# Replacements in a nanobody against a BTB domain-containing protein

Target, a BTB domain-containing protein from Euteleostomi: MSGESVVSSAVPAAATRTTSFKGASPSSKYVKLNIGGALYYTTMQTLTKQDTMLKAMFSGRMEVLTDSEGWILIDRCGKHFGTILNYLRDGAVPLPESRREIEELLAEAKYYLVQGLVDECQAALQPNVAQAGPGRVFLHLSW

Starting nanobody, numbered sequentially along the chain: QVQLVESGGGLVQPGRSLRLSCAASGYTGTFLLMAWYRQAPGKQRELVASITLYGRTNYADSVKGRFTISRDNGKNTVYLQMNSLKPEDTAVYYCNVFPPDYWGQGTQVTVSS

This is the structural model for those sequences.
């Protein structure tokens, strides 16, 4: 007796309703990631394309936590993981507009050791050079 | 040409301590990940501990609470403090860095009464 409701193919399994969907994986290359409850499905090729912690995890260098359904579990907020994946795919992404979101993305880029994205976020967070003249704000103190 | 040089191995009695060091030479950058692996005779090489550029560590369950990994980024050096050593810790210990993936030649640790 199957304990599962038949998955409706007309409703993409939203990440919030993953416990009821079971189907054949599209291929043995695909990896299922659960990042703090946000669900991602991507390829081994994407995860290993750049020299990051994700490559180290999926090259057998580090142990990864998995559940009984084969989801790899990462205890991080998943809000920006899609952006991380696109950076791995394309080598670039548009940064968020707000400083708060850039800081959030920076924290995740550091966690996954995506150094190119770390550098981009840090550059975007540095103050601009102030205009010359009285009352100028120095860009930074020299140290 | 990058070379990893391990030191600090030796023969010790159970309950004693050793400190392993591994220094990278011939490399001007900074490694994102540095690690210690070990291999006992007849067994597969296993991760013992790792540390990221940003200081986050990971340990094998068998060594948690007894071993401490640390790194000095200015010297491209990784350390493994091994306390409360047991006969089961006997192995060749290998230094590893990433990226790129380089390995040391290994240093023998023998814990025997």
């Amino acid at each position: 007796m199957s304990g599962e409701s038949v998955v409706s193919s007309a409703v993409p399994a939203a990440a919030t309703r993953t416990t009821s969907f079971k189907g054949a994986s599209p291929s043995s290359k695909y990896v299922k990631l659960n990042i703090g409850g946000a669900l991602y499905y991507t390829t081994m090729q994407t995860l290993t394309k750049q020299d990051t912690m994700l490559k180290a995890m999926f090259s057998g260098r580090m142990e990864v936590l998995t559940d009984s359904e084969g989801w790899i579990l990462i205890d991080r907020c998943g809000k920006h993981f899609g952006t991380i994946l696109n950076y791995l795919r394309d080598g670039a992404v548009p940064l968020p507009e707000s400083r708060r979101e850039i800081e959030e993305l920076l924290a995740e880029a550091k966690y996954y050791l995506v150094q190119g994205l770390v550098d981009e976020c840090q550059a975007a967070l540095q103050p601009n050079v102030a205009q010359a003249g009285p009352g100028r704000v120095f860009l930074h103190l020299s140290w | 040409q990058v070379q990893l040089v391990e030191s600090g191995g030796g023969l010790v009695q159970p309950g004693r301590s050793l400190r392993l060091s591994c220094a990278a030479s011939g490399y001007t950058g900074t490694f994102l990940l540095m690690a210690w692996y070990r291999q006992a005779p007849g067994k597969q090489r296993e991760l013992v501990a790792s540390i990221t550029l940003y200081g986050r560590t990971n340990y094998a369950d068998s060594v948690k609470g007894r071993f401490t990994i640390s790194r000095d980024n200015g010297k491209n050096t990784v350390y493994l403090q091994m306390n409360s050593l047991k006969p089961e810790d006997t192995a060749v210990y290998y230094c590893n860095v990433f990226p790129p993936d380089y390995w040391g030649q290994g240093t023998q640790v023998t814990v025997s009464s």

All structures and outcomes here were computed rather than measured, so any statement about binding is a prediction.

## Threonine 52 to isoleucine and leucine 53 to isoleucine

The modelled interface improved with these replacements in the binder's CDR2, making this mutant the incumbent. Position 52 moved from the target's Leu113 to Met62, while position 53 gave up a faint touch on Gln115. The pose shifted, and the binder's Ser50 and Asn58 gained hydrogen bonds to the target's Arg61 backbone.

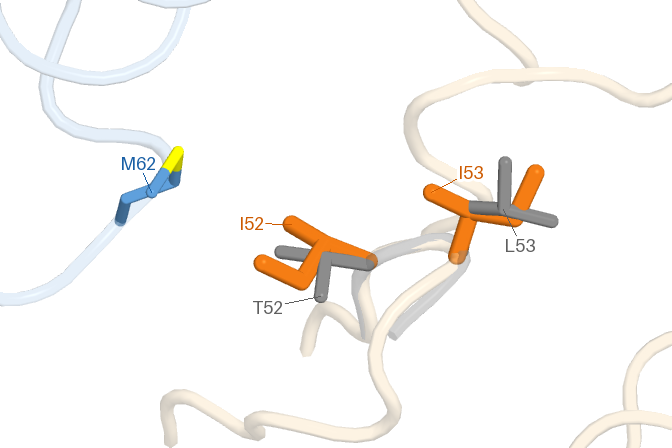
Threonine 52 and leucine 53 to isoleucine near target Met62, with old side chains gray, new ones orange and target residues blue. Each close-up shows one of several predicted models, with close polar atoms joined by dashes; some don't hold up in repeat predictions, and the text doesn't count them.

## Isoleucine 52 to threonine

This reversion improved the modelled interface again and was kept. The binder's Thr52 returned to target Leu113, its Tyr54 regained packing on Lys110 and Leu113, and its Tyr37 recovered a hydrogen bond to the Arg61 backbone. The incumbent now differed from the start only by Ile53, which therefore accounted for the net gain, although the contacts did not show why.

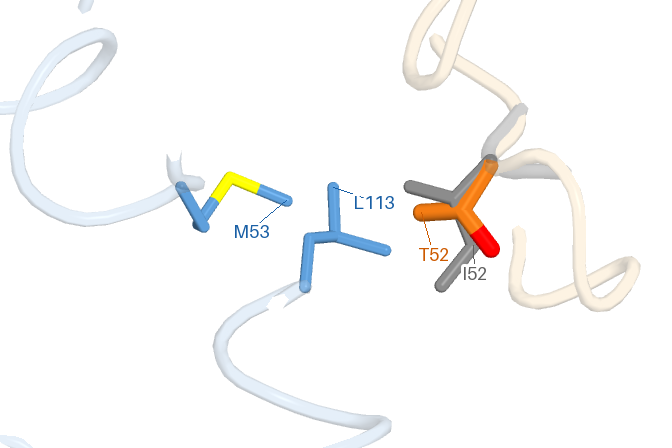
Isoleucine 52 to threonine, with target Met53 and Leu113.

## Tyrosine 54 to isoleucine and phenylalanine 98 to leucine

The modelled interface deteriorated sharply, and no reliable pose emerged. The binder's Tyr54 had packed against target Lys110, Leu113 and Gln115, hydrogen bonding to the last. In CDR3, Phe98 had rested on target Asp51, Lys55, Ala56 and Arg61. Smaller aliphatic side chains may have covered these surfaces poorly, but either replacement could have been responsible.

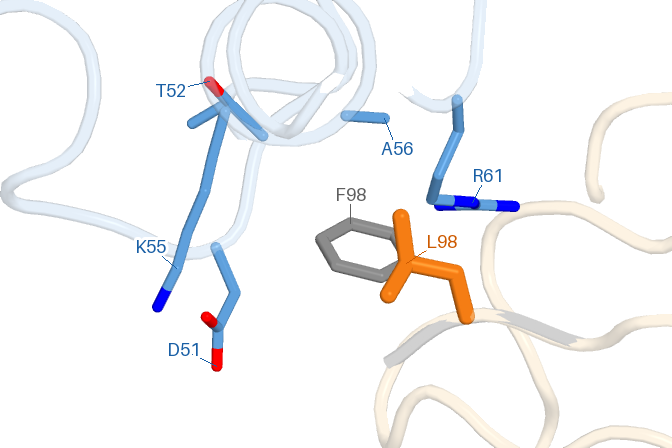
Phenylalanine 98 to leucine, laid onto the earlier pose by target Asp51, Lys55, Ala56 and Arg61.

## Leucine 32 to histidine and asparagine 96 to aspartate

A large deterioration followed, leaving the binder's placement uncertain. Its CDR1 residue Leu32 had lain against target Leu113 and Gln115, and its CDR3 residue Asn96 had hydrogen bonded to Arg61. Aspartate would ordinarily suit an arginine partner, so histidine was the more natural suspect, though neither was tested alone.

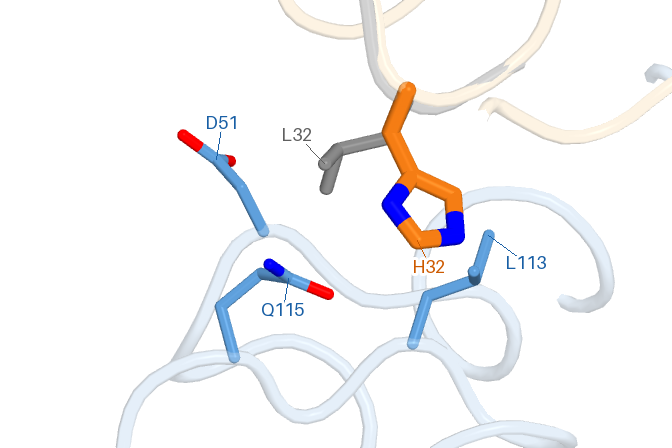
Leucine 32 to histidine, laid onto the earlier pose by target Asp51, Leu113 and Gln115.

## Asparagine 96 to alanine and aspartate 101 to glutamate

This mutant's modelled interface deteriorated badly, with no dependable pose. Both CDR3 residues had engaged the target's Arg61, Asn96 through a hydrogen bond and Asp101 through a salt bridge. Alanine's side chain cannot hydrogen bond, and glutamate's extra length may have misplaced the charge.

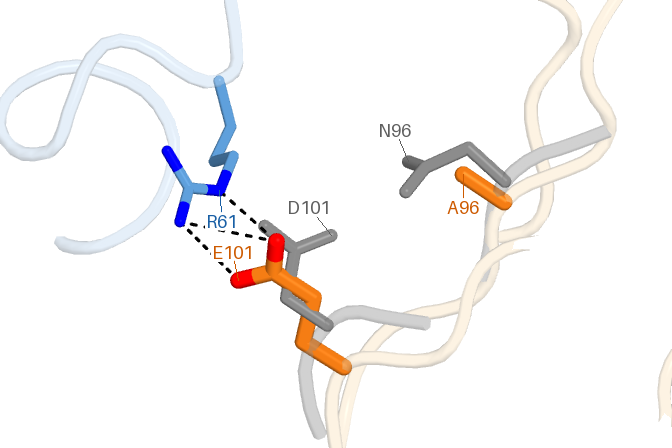
Asparagine 96 to alanine and aspartate 101 to glutamate, with target Arg61.

## Leucine 33 to tryptophan and tyrosine 54 to tryptophan

The pair brought a steep deterioration, and the model could not settle on a pose. The binder's Leu33, in CDR1, had packed on target Met53. Tryptophan may have been too bulky there, or a poor match for Tyr54's place against target Lys110, Leu113 and Gln115.

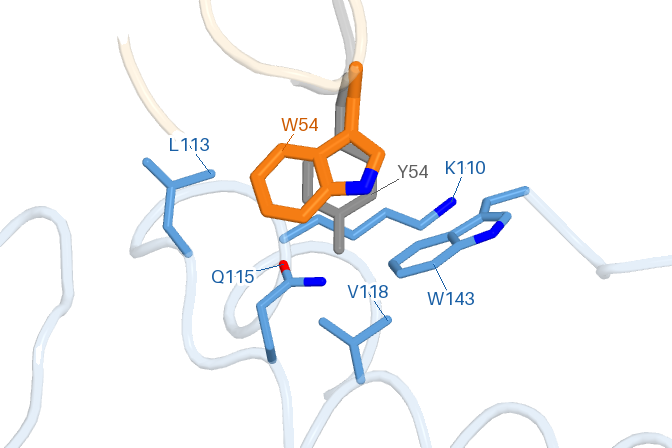
Tyrosine 54 to tryptophan, laid onto the earlier pose by target Lys110, Leu113 and Gln115.

## Tyrosine 54 to arginine and aspartate 101 to glutamate

Again the modelled interface deteriorated greatly and the pose was unresolved. Arginine put a positive charge where the binder's ring had packed on target Lys110, which was plausibly unfavorable. Glutamate may also have disturbed the salt bridge to target Arg61.

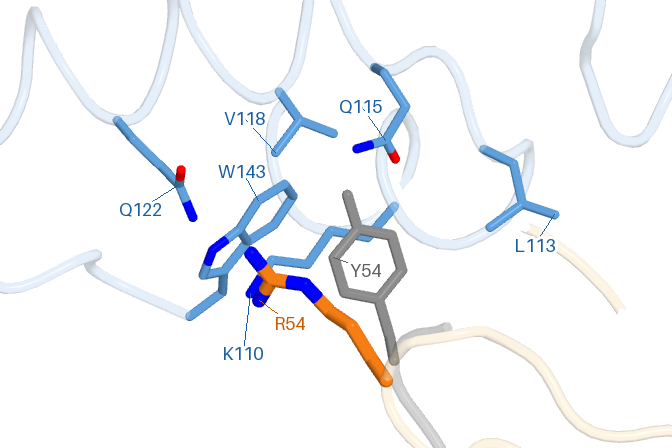
Tyrosine 54 to arginine, laid onto the earlier pose by target Lys110, Leu113 and Gln115.

## Phenylalanine 98 to tyrosine and proline 99 to valine

These neighboring replacements caused a severe deterioration, with no trustworthy pose. Both original binder residues had packed on target Asp51. The added hydroxyl may have lacked room, or losing proline may have loosened CDR3.

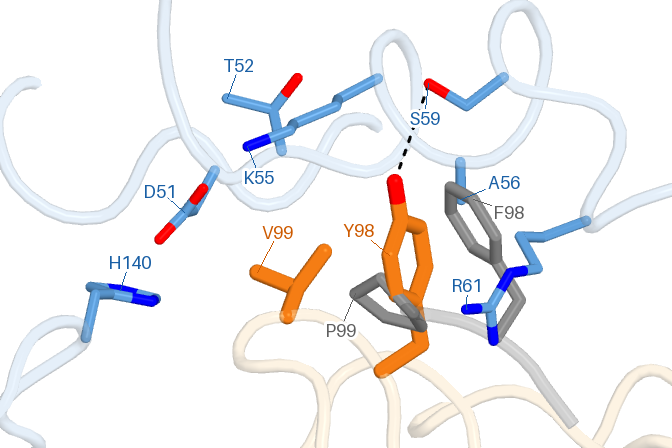
Phenylalanine 98 to tyrosine and proline 99 to valine, with target Asp51, Lys55, Ala56 and Arg61.

## Asparagine 96 to aspartate and aspartate 101 to tryptophan

The modelled interface improved, and this mutant became the incumbent. The salt bridge to target Arg61 passed from binder position 101 to Asp96, while Trp101 packed on Ser59 and Arg61. Pairing the arginine's charge while covering it with a broad ring probably helped, although the two contributions could not be separated.

As the pose shifted, the binder's Leu33 reached target Ala56 and Arg61, but its Tyr37 hydrogen bond and some CDR2 packing were lost. Asp96 was evidently acceptable in this setting, adding to the suspicion on histidine in the earlier pairing.

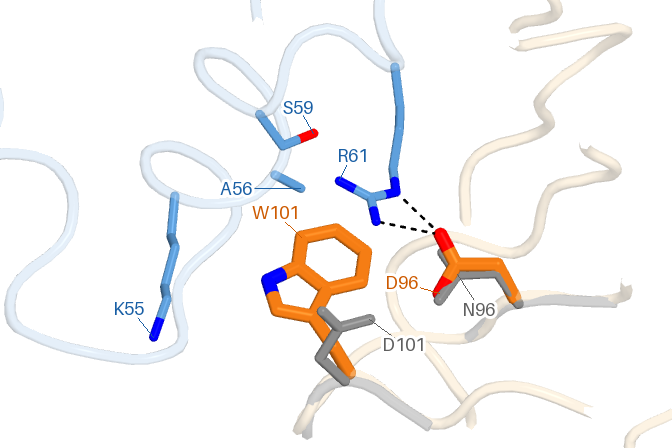
Asparagine 96 to aspartate and aspartate 101 to tryptophan, with target Ser59 and Arg61.

## Proline 99 to arginine

On its own, this replacement made the modelled interface deteriorate. The binder's Arg99 packed on target Asp51 as proline had, forming no salt bridge despite the opposite charges. The pose moved, and binder Leu33 left Ala56 and Arg61. Proline's rigidity may have mattered more than charge here.

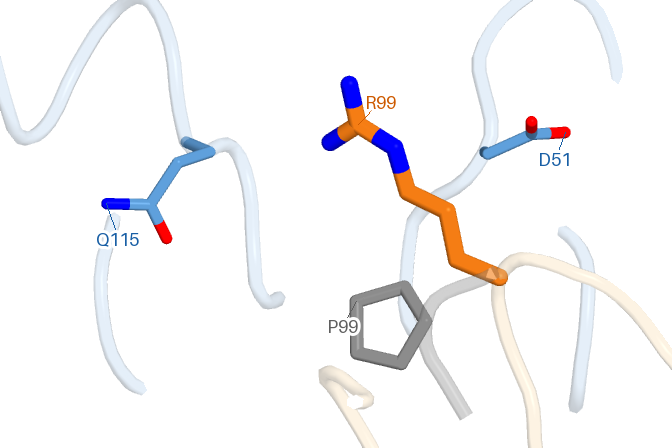
Proline 99 to arginine, with target Asp51 and Gln115.

## Leucine 32 to aspartate and phenylalanine 98 to leucine

The modelled interface deteriorated relative to the incumbent. The binder's Asp32 still met target Leu113 and gained a hydrogen bond to Gln115, but left the target's Thr52. Binder Leu98 touched target Asp51 and Thr52 without reaching Lys55 or Ala56. In the shifted pose, the new hydrogen bond apparently did not repay the loss of nonpolar surface.

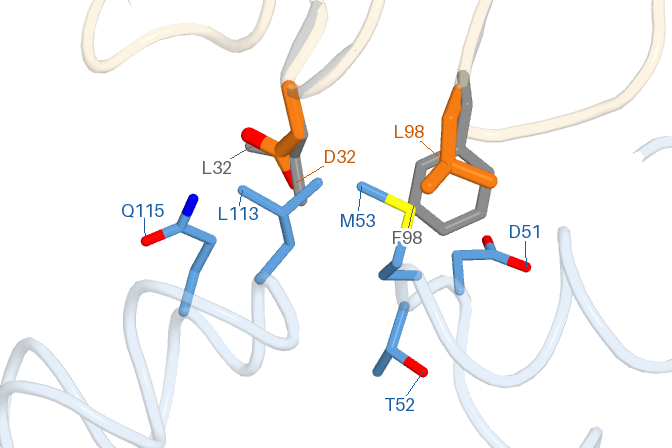
Leucine 32 to aspartate and phenylalanine 98 to leucine, with target Asp51, Thr52, Leu113 and Gln115.

## Tyrosine 54 to tryptophan and tryptophan 101 to tyrosine

Exchanging these aromatic residues produced a large deterioration. The binder's Trp54 packed on target Lys110 and Val118, where tyrosine had only grazed Lys110 and Leu113. Its Tyr101 hydrogen bonded to Ser59 and the Ala56 backbone. These apparent gains left the result largely unexplained, though binder Leu33, Ser50 and Asn58 lost contacts with target Ala56 or Arg61.

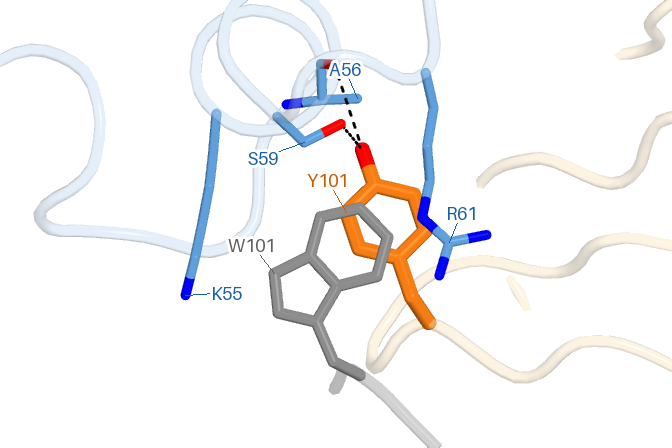
Tryptophan 101 to tyrosine, with target Ala56, Ser59 and Arg61.

## Aspartate 96 to tryptophan and phenylalanine 98 to valine

The modelled interface deteriorated drastically, and no credible pose remained. Tryptophan removed the binder's charged partner for target Arg61, while valine was probably too short to span Asp51, Lys55 and Ala56. Either change might have sufficed.

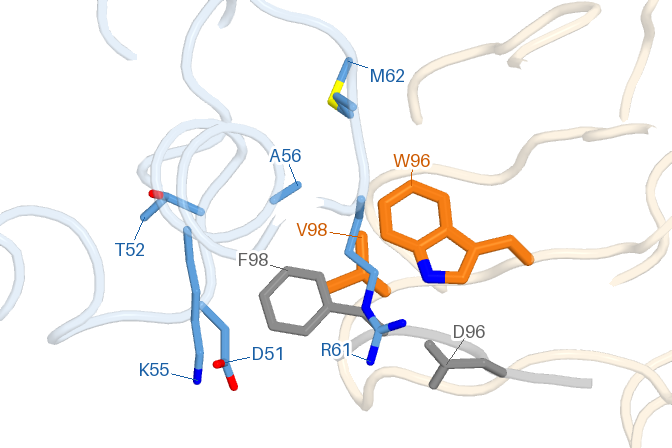
Aspartate 96 to tryptophan and phenylalanine 98 to valine, with target Asp51, Lys55, Ala56 and Arg61.

## Asparagine 58 to aspartate and tyrosine 102 to lysine

Here the modelled interface improved, and both replacements were carried forward. In CDR2, the binder's Asn58 had hydrogen bonded to the target's Arg61 backbone and packed on Met62 and Glu63, whereas Asp58 made no lasting contact. In CDR3, Lys102 merely brushed Arg61, replacing a tyrosine with no stable partner.

These contacts did not explain the gain. It may have come from the shift in pose, which brought binder Leu32 onto Gln115, Leu33 onto Met53 and Tyr37 back to the Arg61 backbone.

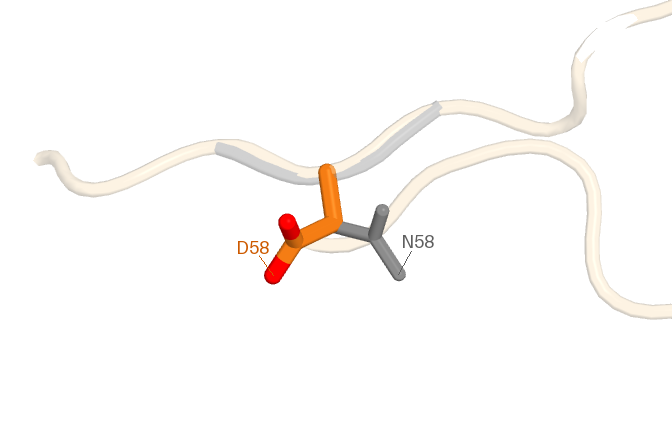
Asparagine 58 to aspartate, with no target residue close enough to be drawn.

## Leucine 33 to methionine and threonine 52 to serine

Conservative as they were, these replacements made the modelled interface deteriorate. Binder position 33 moved from target Met53 to Leu113, which Ser52 also touched. Farther away, the binder's Phe98 lost Lys55 and Ala56 and its Trp101 lost Met62, suggesting that the branched originals had helped to seat CDR3.

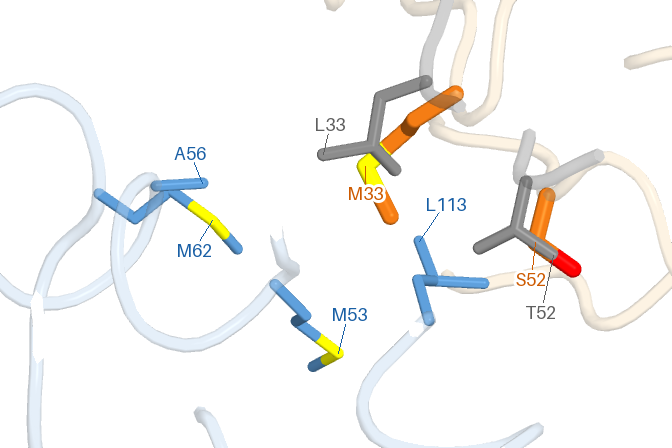
Leucine 33 to methionine and threonine 52 to serine, with target Met53 and Leu113.

## Tyrosine 54 to phenylalanine and phenylalanine 98 to isoleucine

The modelled interface deteriorated heavily, and the pose became uncertain. Binder position 54 lost its hydroxyl, the likely source of its hydrogen bond to target Gln115. Position 98 lost the ring that had covered Asp51, Lys55 and Ala56. The two effects could not be told apart.

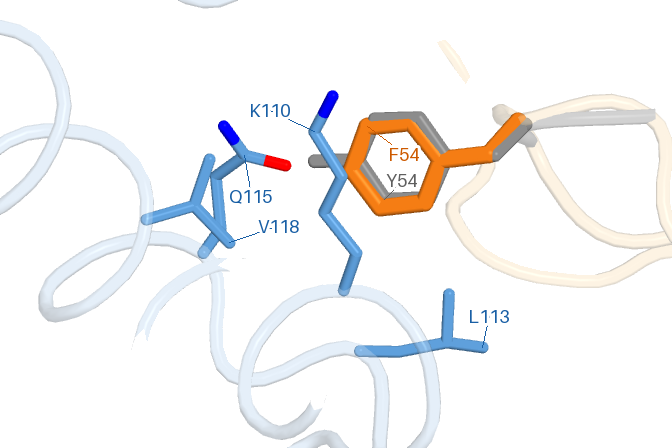
Tyrosine 54 to phenylalanine, with target Lys110, Leu113 and Gln115.

## The resulting design and what the target wants

The last incumbent was the best overall, with a confidently modelled interface greatly improved over the start. It carried leucine 53 to isoleucine, asparagine 58 to aspartate, asparagine 96 to aspartate, aspartate 101 to tryptophan and tyrosine 102 to lysine.

Its sequence: QVQLVESGGGLVQPGRSLRLSCAASGYTGTFLLMAWYRQAPGKQRELVASITIYGRTDYADSVKGRFTISRDNGKNTVYLQMNSLKPEDTAVYYCDVFPPWKWGQGTQVTVSS

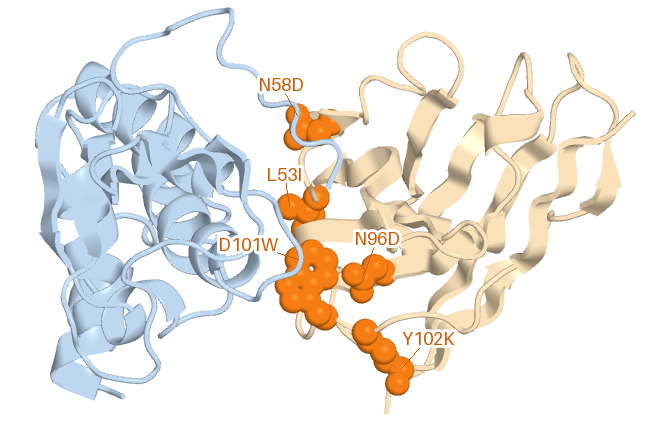
The whole final complex, with the target pale blue, the binder pale orange and side chains that differ from the start as orange spheres.

The predictions favored surrounding the target's Arg61. The binder's Asp96 paired with its charge, framework Tyr37 hydrogen bonded to its backbone, and Trp101 and framework Trp103 packed against it. Trp101 also covered target Ala56 and Met62 and hydrogen bonded to Ser59. Nearby, the preferred residues were aromatic Phe98 over target Asp51, Lys55 and Ala56, rigid Pro99 against Asp51, and branched, nonpolar Leu33 on Met53.

Around the target's Leu113, the predictions favored packing by the binder's Leu32, Thr52 and Tyr54, with the tyrosine also hydrogen bonding to Gln115. Binder Arg56, never varied, held target Tyr111.

The predictions argued against isoleucine at binder position 52 and arginine at 99. Every mutant that replaced Tyr54 or Phe98, made position 32 polar, or put a nonpolar residue at 96 also fared worse. Each of those carried a second replacement, so these are cautions rather than isolated effects.